Shaping a minibinder for a Chromobacterium protein

The surface this minibinder covers takes in two helical stretches, a short strand and neighboring loops, where aromatic and aliphatic side chains lie among polar and acidic ones. It belongs to a phage tail assembly chaperone-like domain-containing protein from Chromobacterium. The structures and outcomes here are all predictions, with no affinity measurements behind them.

The target sequence: MIVYFSPSRCGFYDQDSSIRPEDAVEVTLDAYHALLDAQAAGAVIGVDDKGQPVARPKPPATLDEQAAQARLFRDELLKDALAVLDRHASQKSYGIPTTLIEEQARQWAVYAQALRDVPQQPDFPVKTTWPAKPQ

The starting binder, 93 residues long: SLQMQALMALLTLQNMGIPTKVATERWVKYLREKVEEAKEIERKNGSSGDIKFTLFLLNRAIEALQKKIYKYRGNKYKESLEELDRLKEIIKQ

Here is the predicted structure of the unmutated complex.
Amino acid sequence: MIVYFSPSRCGFYDQDSSIRPEDAVEVTLDAYHALLDAQAAGAVIGVDDKGQPVARPKPPATLDEQAAQARLFRDELLKDALAVLDRHASQKSYGIPTTLIEEQARQWAVYAQALRDVPQQPDFPVKTTWPAKPQ
Amino acid sequence: SLQMQALMALLTLQNMGIPTKVATERWVKYLREKVEEAKEIERKNGSSGDIKFTLFLLNRAIEALQKKIYKYRGNKYKESLEELDRLKEIIKQ
């Protein structure tokens, strides 16, 4: 397999690529593997003054990047908690046997509120305390 | 930390260009190792919110890689796509 690097696109291509930029130059597999290892360790691939790929240090994820992922995780947990509470409310409303007893439903409501409050924790997003799921 | 490694993998894979076969195989190996490490922590220490968040980040990193493969390669790299699906199932356990 042959790997190419395009300085203008700052990207890697191989023989399976349907379109390869005209400026793409061959890179050795050893150099490519080293760049992939650096990238997995957090480096950013750039272009040096000779048009060759180079790994450059990337700062750690920003607070905004960390917060965004924590909010997405919180939203997923909250969606599940609200589905549990919605099911309970619907069962009560129609007078059918509920899956949860009232104390269990209350615990899920407390959990949901704690999830809403996660971004307001003093050390969010660096140190996030995740509420314990009921049961 | 394992959580930061998962986050950096996600951010890197979201910005990845066209996946080569070699890059795909190396990322699959990396993601497998991190999932195994996270599941071992979960087995030993219980399923805390911190380890669940780490697994969430790894799942998102796996999905980012799958999305790049489908976008640029279709169903090529079938063994890698299957392994990525297996890792997602392990995370759900």

Each candidate makes two swaps in the incumbent, the best design so far, and is compared with it.

What comes of M8Y and D50Q? The binder's M8, in helix 1, rests against target K58 and A61, while D50, in helix 3, grazes target T128 and W130. Predicted binding is about the same, so the start remains the incumbent. The tyrosine meets target P60 and A61, and the glutamine lies against target W130 and hydrogen bonds to the T128 backbone. The added bond brings no evident net benefit.

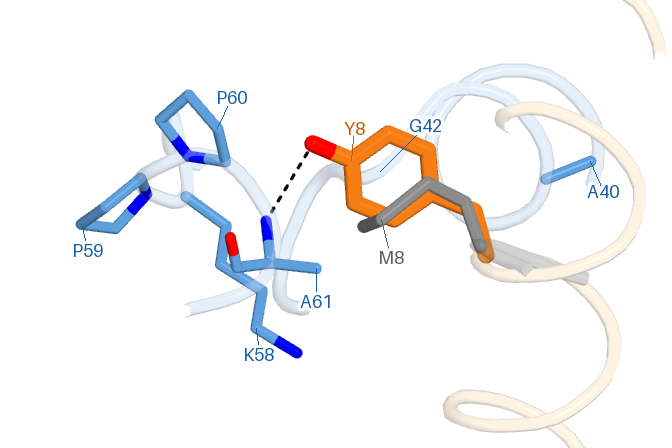
M8Y near target K58, P60 and A61, with the old side chain gray, the new one orange and target residues blue. Dashes in these pictures mark polar contacts in a single prediction; some don't hold up in repeat predictions, and the text doesn't count them.

How do L10T and F53W fare? L10 in helix 1 touches target Q69, and F53 in helix 3 sits among target Q69, A70, F73 and W130. This candidate ranks lower. Tryptophan keeps the same neighbors, but threonine hardly reaches Q69, and binder R73 loses its salt bridge to target D14. Reduced packing at 10 or extra bulk at 53 could be responsible.

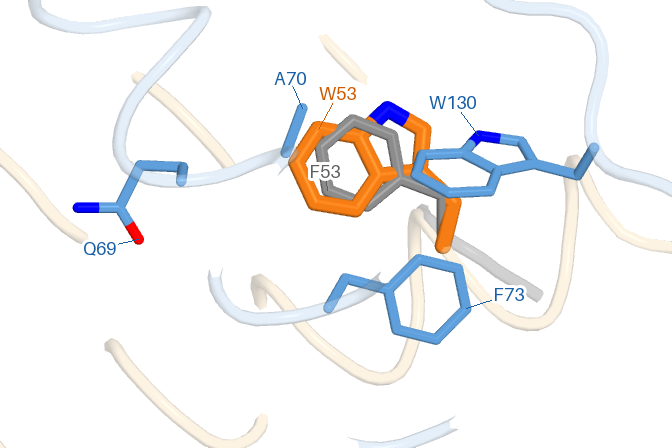
F53W among target Q69, A70, F73 and W130.

What about R26S with F56L? R26 in helix 2 lies along target H33 and L36 and forms a salt bridge with D37, while F56 in helix 3 covers target L72, F73 and E76. Predicted affinity falls sharply. The calculation finds no reliable placement for the binder, so new contacts cannot be described. Shrinking interface residues on two helices at once plausibly removes too much support.

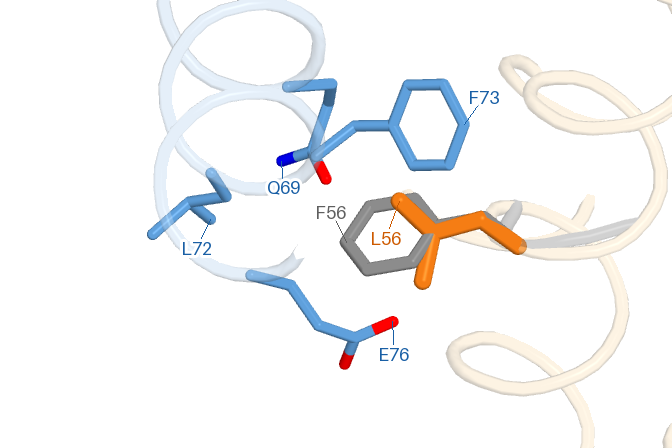
F56L, overlaid on the incumbent's pose, beside target L72, F73 and E76.

Where do G49Y and L57R, both in helix 3, lead? G49 is just within reach of target F73 and W130, and L57 leans on target Q69. The pair is strongly disfavored by the calculation. Tyrosine contacts target W130 and A132 and hydrogen bonds to the K133 backbone, while arginine largely loses hold of Q69. A charge may fit poorly at 57, or the new ring may be costly to accommodate despite its contacts.

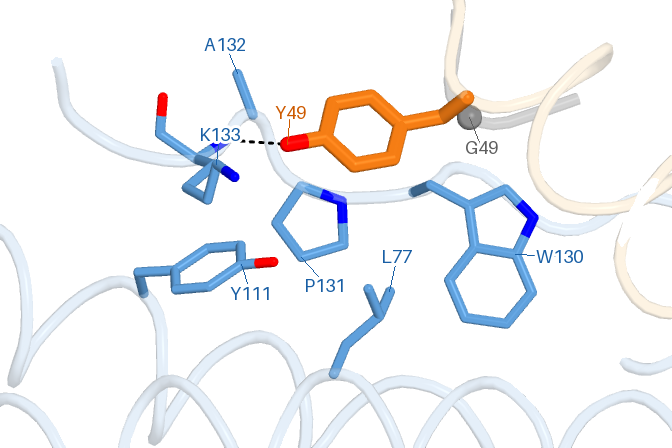
G49Y beside target W130, A132 and K133.

What happens with L7N and W27M? L7 in helix 1 nestles against target A61, Q66 and Q69, and W27 in helix 2 rests on target A40. Predicted binding is weaker. Asparagine only brushes the leucine's partners, and methionine has no lasting contact with the target. Both swaps give up nonpolar packing, which is the likely cost.

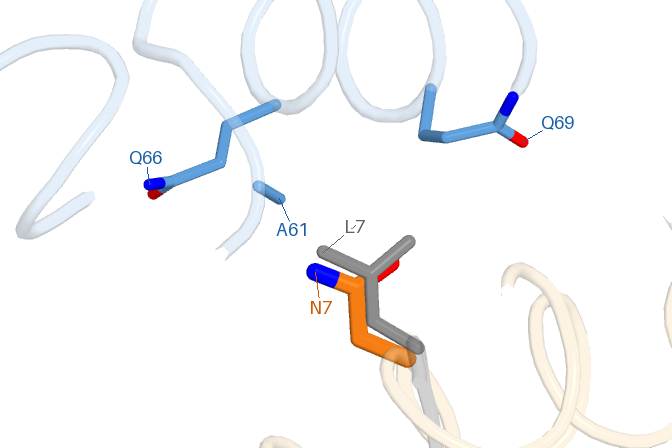
L7N facing target A61, Q66 and Q69.

How does the binder take L11V and F56Y? L11 in helix 1 lies against target E65, and F56 against target L72, F73 and E76. The change is computed to be unfavorable. Tyrosine preserves the ring's contacts, whereas valine only skims target K58 and E65. Suspicion falls on valine, which is shorter than leucine and less suited to a helix, though its effect is not isolated.

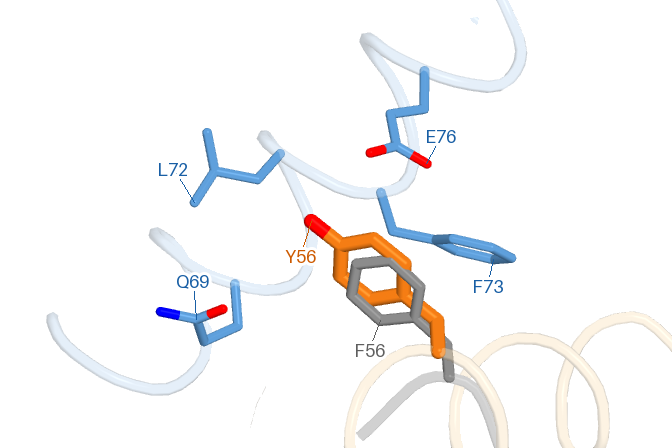
F56Y against target L72, F73 and E76.

And if F56Y comes with R73D? Far along helix 3 from the F56 ring, binder R73 forms a salt bridge with target D14 and hydrogen bonds to S17 and the D16 backbone. The ranking hardly moves, and the start stays. Tyrosine again covers target L72, F73 and E76, while aspartate finds no steady partner. This suggests that the arginine's polar network is dispensable and tyrosine tolerable, unless the two effects cancel.

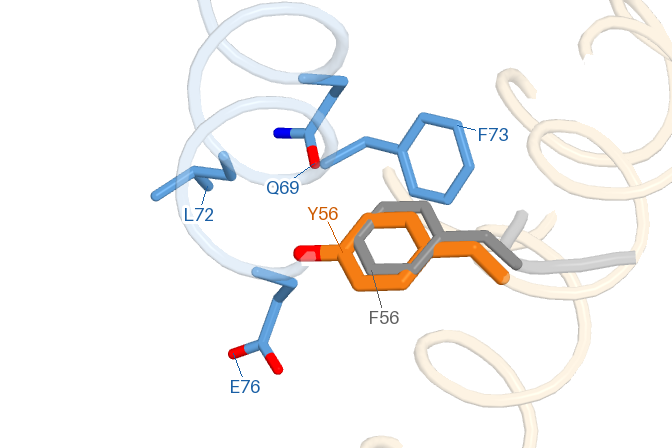
F56Y with target Q69, L72, F73 and E76 around it.

What do K21R and G49E do? K21 in helix 2 uses its backbone to hydrogen bond with target D14, and G49 sits at the fringe of target F73 and W130. Predicted affinity is essentially level, and neither swap is kept. Glutamate settles against target W130, while arginine makes no persistent contact. A gain may offset a loss, or both may matter little.

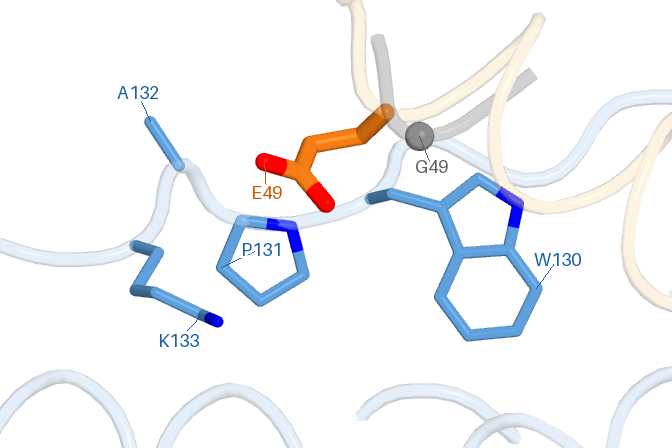
G49E near target W130, P131, A132 and K133.

What follows from V22I and R73G? V22 in helix 2 touches target M1 and Y32, and R73 holds the target loop at D14, D16 and S17. This candidate ranks higher and becomes the incumbent, carrying both swaps forward. Isoleucine keeps the valine's partners, and glycine makes no stable contact. Binder K76 now engages target D16, and binder R26 gains a hydrogen bond to target H33. Fuller packing at 22 or rearrangement by the loop could explain the gain.

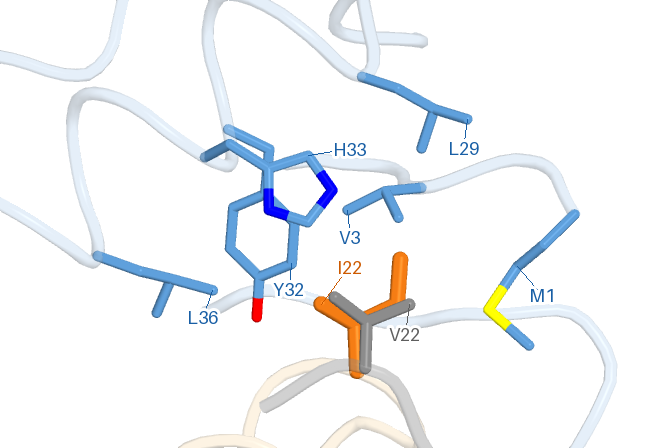
V22I near target M1, Y32, H33 and L36.

How do R26L and F56L play out? R26 now bonds to target H33 and D37 and lies on L36, while F56 still covers target L72, F73 and E76. Predicted binding is far weaker. No trustworthy bound arrangement emerges, as with the earlier candidate containing F56L. Hydrophobic character alone seems insufficient at one or both positions, but their effects cannot be separated.

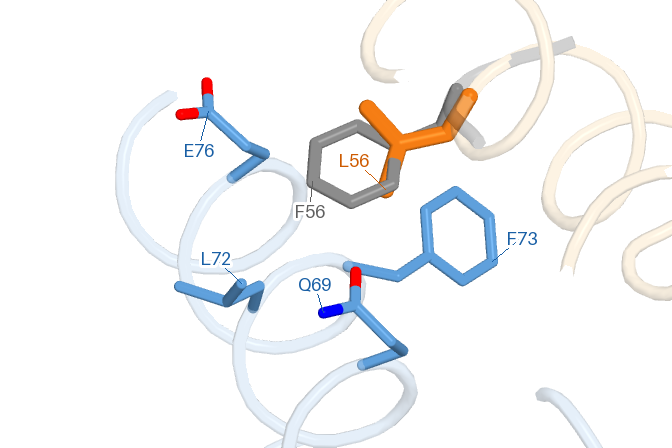
F56L near target Q69, L72, F73 and E76.

What if R26N is paired with G49Y? These replace the arginine spanning target H33, L36 and D37 and the glycine bordering target F73 and W130. The candidate ranks far lower. Asparagine scarcely reaches target D37, while tyrosine again contacts target W130, A132 and the K133 backbone. Lost reach at 26 is a plausible cause, although G49Y has now appeared in two steep declines and may contribute.

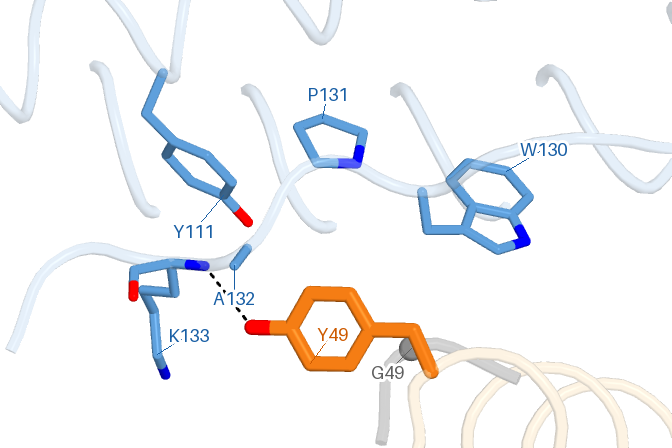
G49Y near target Y111, W130, A132 and K133.

What is the effect of R26Y and G73H? The arginine's partners are again target H33, L36 and D37, and the glycine has no regular partner. Predicted affinity rises, and both swaps pass into the new incumbent. Tyrosine lies across target L36, D37 and A40 and hydrogen bonds to D37. Histidine touches target D16, which binder K76 releases. A broad ring with a hydrogen bond donor may more than replace the salt bridge, though histidine could share the credit.

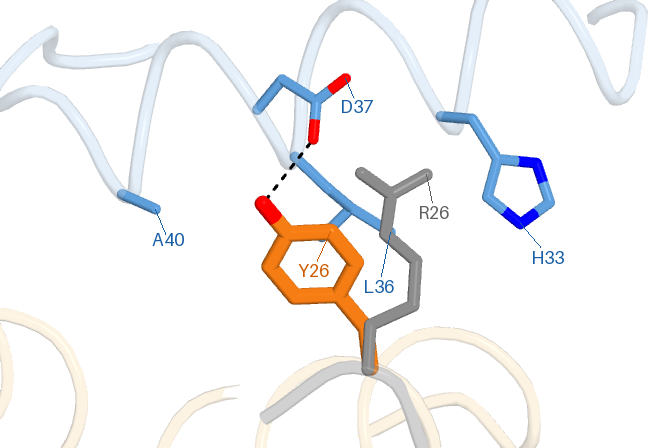
R26Y alongside target H33, L36, D37 and A40.

How about I18K with F56I? I18, in the loop after helix 1, tucks against target Y13, S17 and I19, and F56 spans target L72, F73 and E76. The combination is computed to be highly unfavorable. Lysine makes only glancing contacts, isoleucine retains just target E76, and several helix 1 contacts disappear. A new salt bridge from binder R60 to target E76 apparently cannot make up for the lost nonpolar packing.

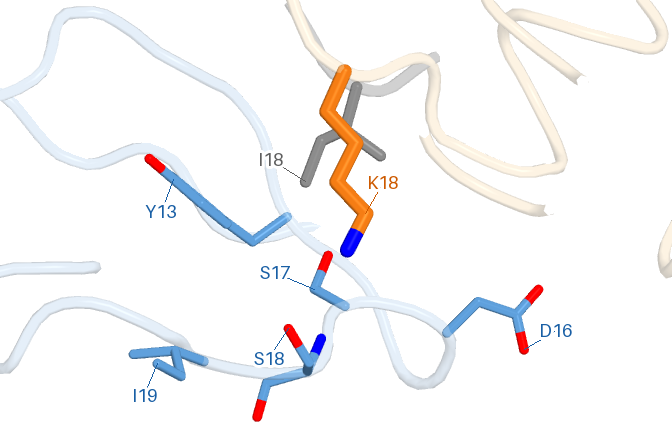
I18K near target Y13, D16, S17 and I19.

Do D50N and F53Y shift the balance? D50 lightly meets target T128 and W130, and F53 is surrounded by target Q69, A70, F73 and W130. The candidate ranks about even with the incumbent, which stays. Asparagine remains peripheral, while tyrosine keeps the ring's neighbors and adds a hydrogen bond to the target's A70 backbone. The hydroxyl seems to fit, though its bond may only repay the cost of leaving water.

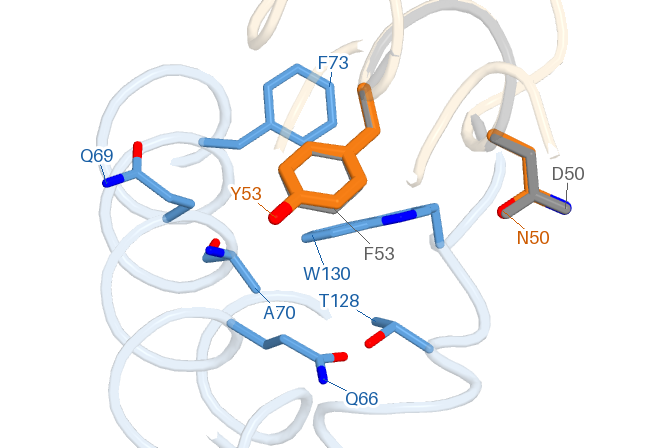
F53Y and D50N with target Q69, A70, F73, T128 and W130.

What results from L11A and Y26E? L11 contacts target E65, and Y26 covers target L36, D37 and A40. Predicted affinity falls steeply. Alanine just grazes target K58, and glutamate does the same to target L36. Both swaps remove packing surface, and an acid placed near the target's D37 probably adds repulsion.

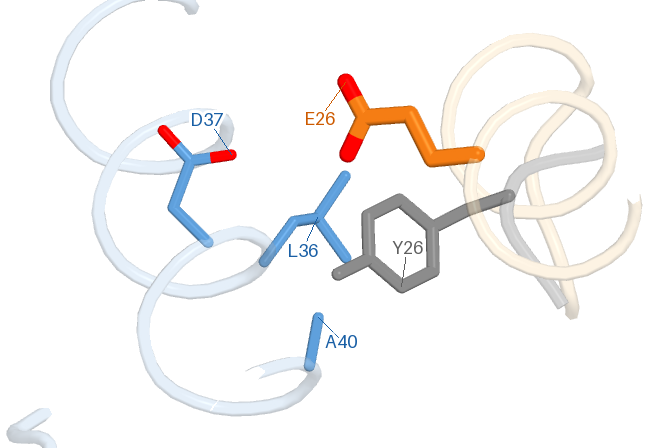
Y26E opposite target L36, D37 and A40.

Where do T20R and F56Y land? T20, in the loop before helix 2, fits against target F12, Y13, D14 and Y32, hydrogen bonding to Y32, and F56 rests on target L72, F73 and E76. The calculation heavily disfavors this pair. Tyrosine keeps its site, but arginine only brushes target F12 and Y13, and binder I18 loses its packing. Since F56Y also appears in a neutral candidate, the likelier cause is a long arginine dislodging the binder's loop.

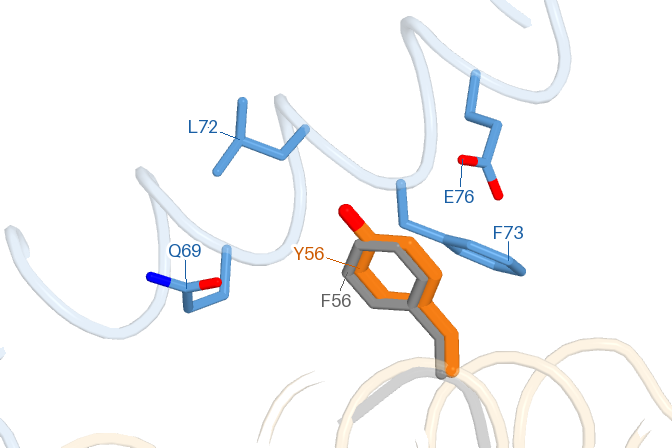
F56Y next to target L72, F73 and E76.

The best design overall is the candidate that introduces R26Y and G73H. It differs from the start by V22I, R26Y and R73H, ranks far higher, and has a confidently predicted interface.

Its sequence: SLQMQALMALLTLQNMGIPTKIATEYWVKYLREKVEEAKEIERKNGSSGDIKFTLFLLNRAIEALQKKIYKYHGNKYKESLEELDRLKEIIKQ

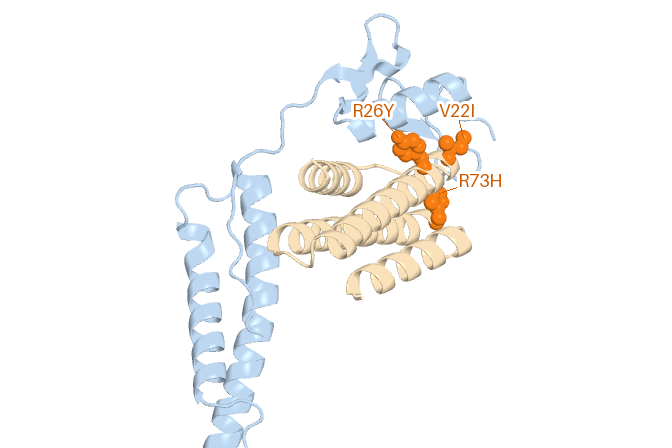
The final complex, with the target pale blue, the binder pale orange and the side chains changed by V22I, R26Y and R73H as orange spheres.

Against this target, the predictions favor close packing spread over all three binder helices and the first loop, although paired swaps leave individual contributions uncertain. In helix 2, they favor isoleucine at 22 and a large residue at 26, preferably tyrosine, that can cover target L36 and donate a hydrogen bond to D37, with binder W27 and Y30 resting on target A40. In helix 3, they favor phenylalanine at 53 and 56 around target F73, with tyrosine apparently tolerated. Leucines at 7, 10, 11 and 57, a nonpolar I18 and a compact, hydrogen-bonding T20 support the rest. Binder positions 50 and 73 look more permissive.

The calculation disfavors candidates that shorten those leucines, replace the ring at 56 with an aliphatic group, or put a small, aliphatic or acidic residue at 26. The same goes for those with a positive charge at 18, 20 or 57, methionine at 27, tyrosine at 49 or tryptophan at 53. An extra hydrogen bond or salt bridge is no guarantee of stronger predicted binding, especially when packing is lost elsewhere.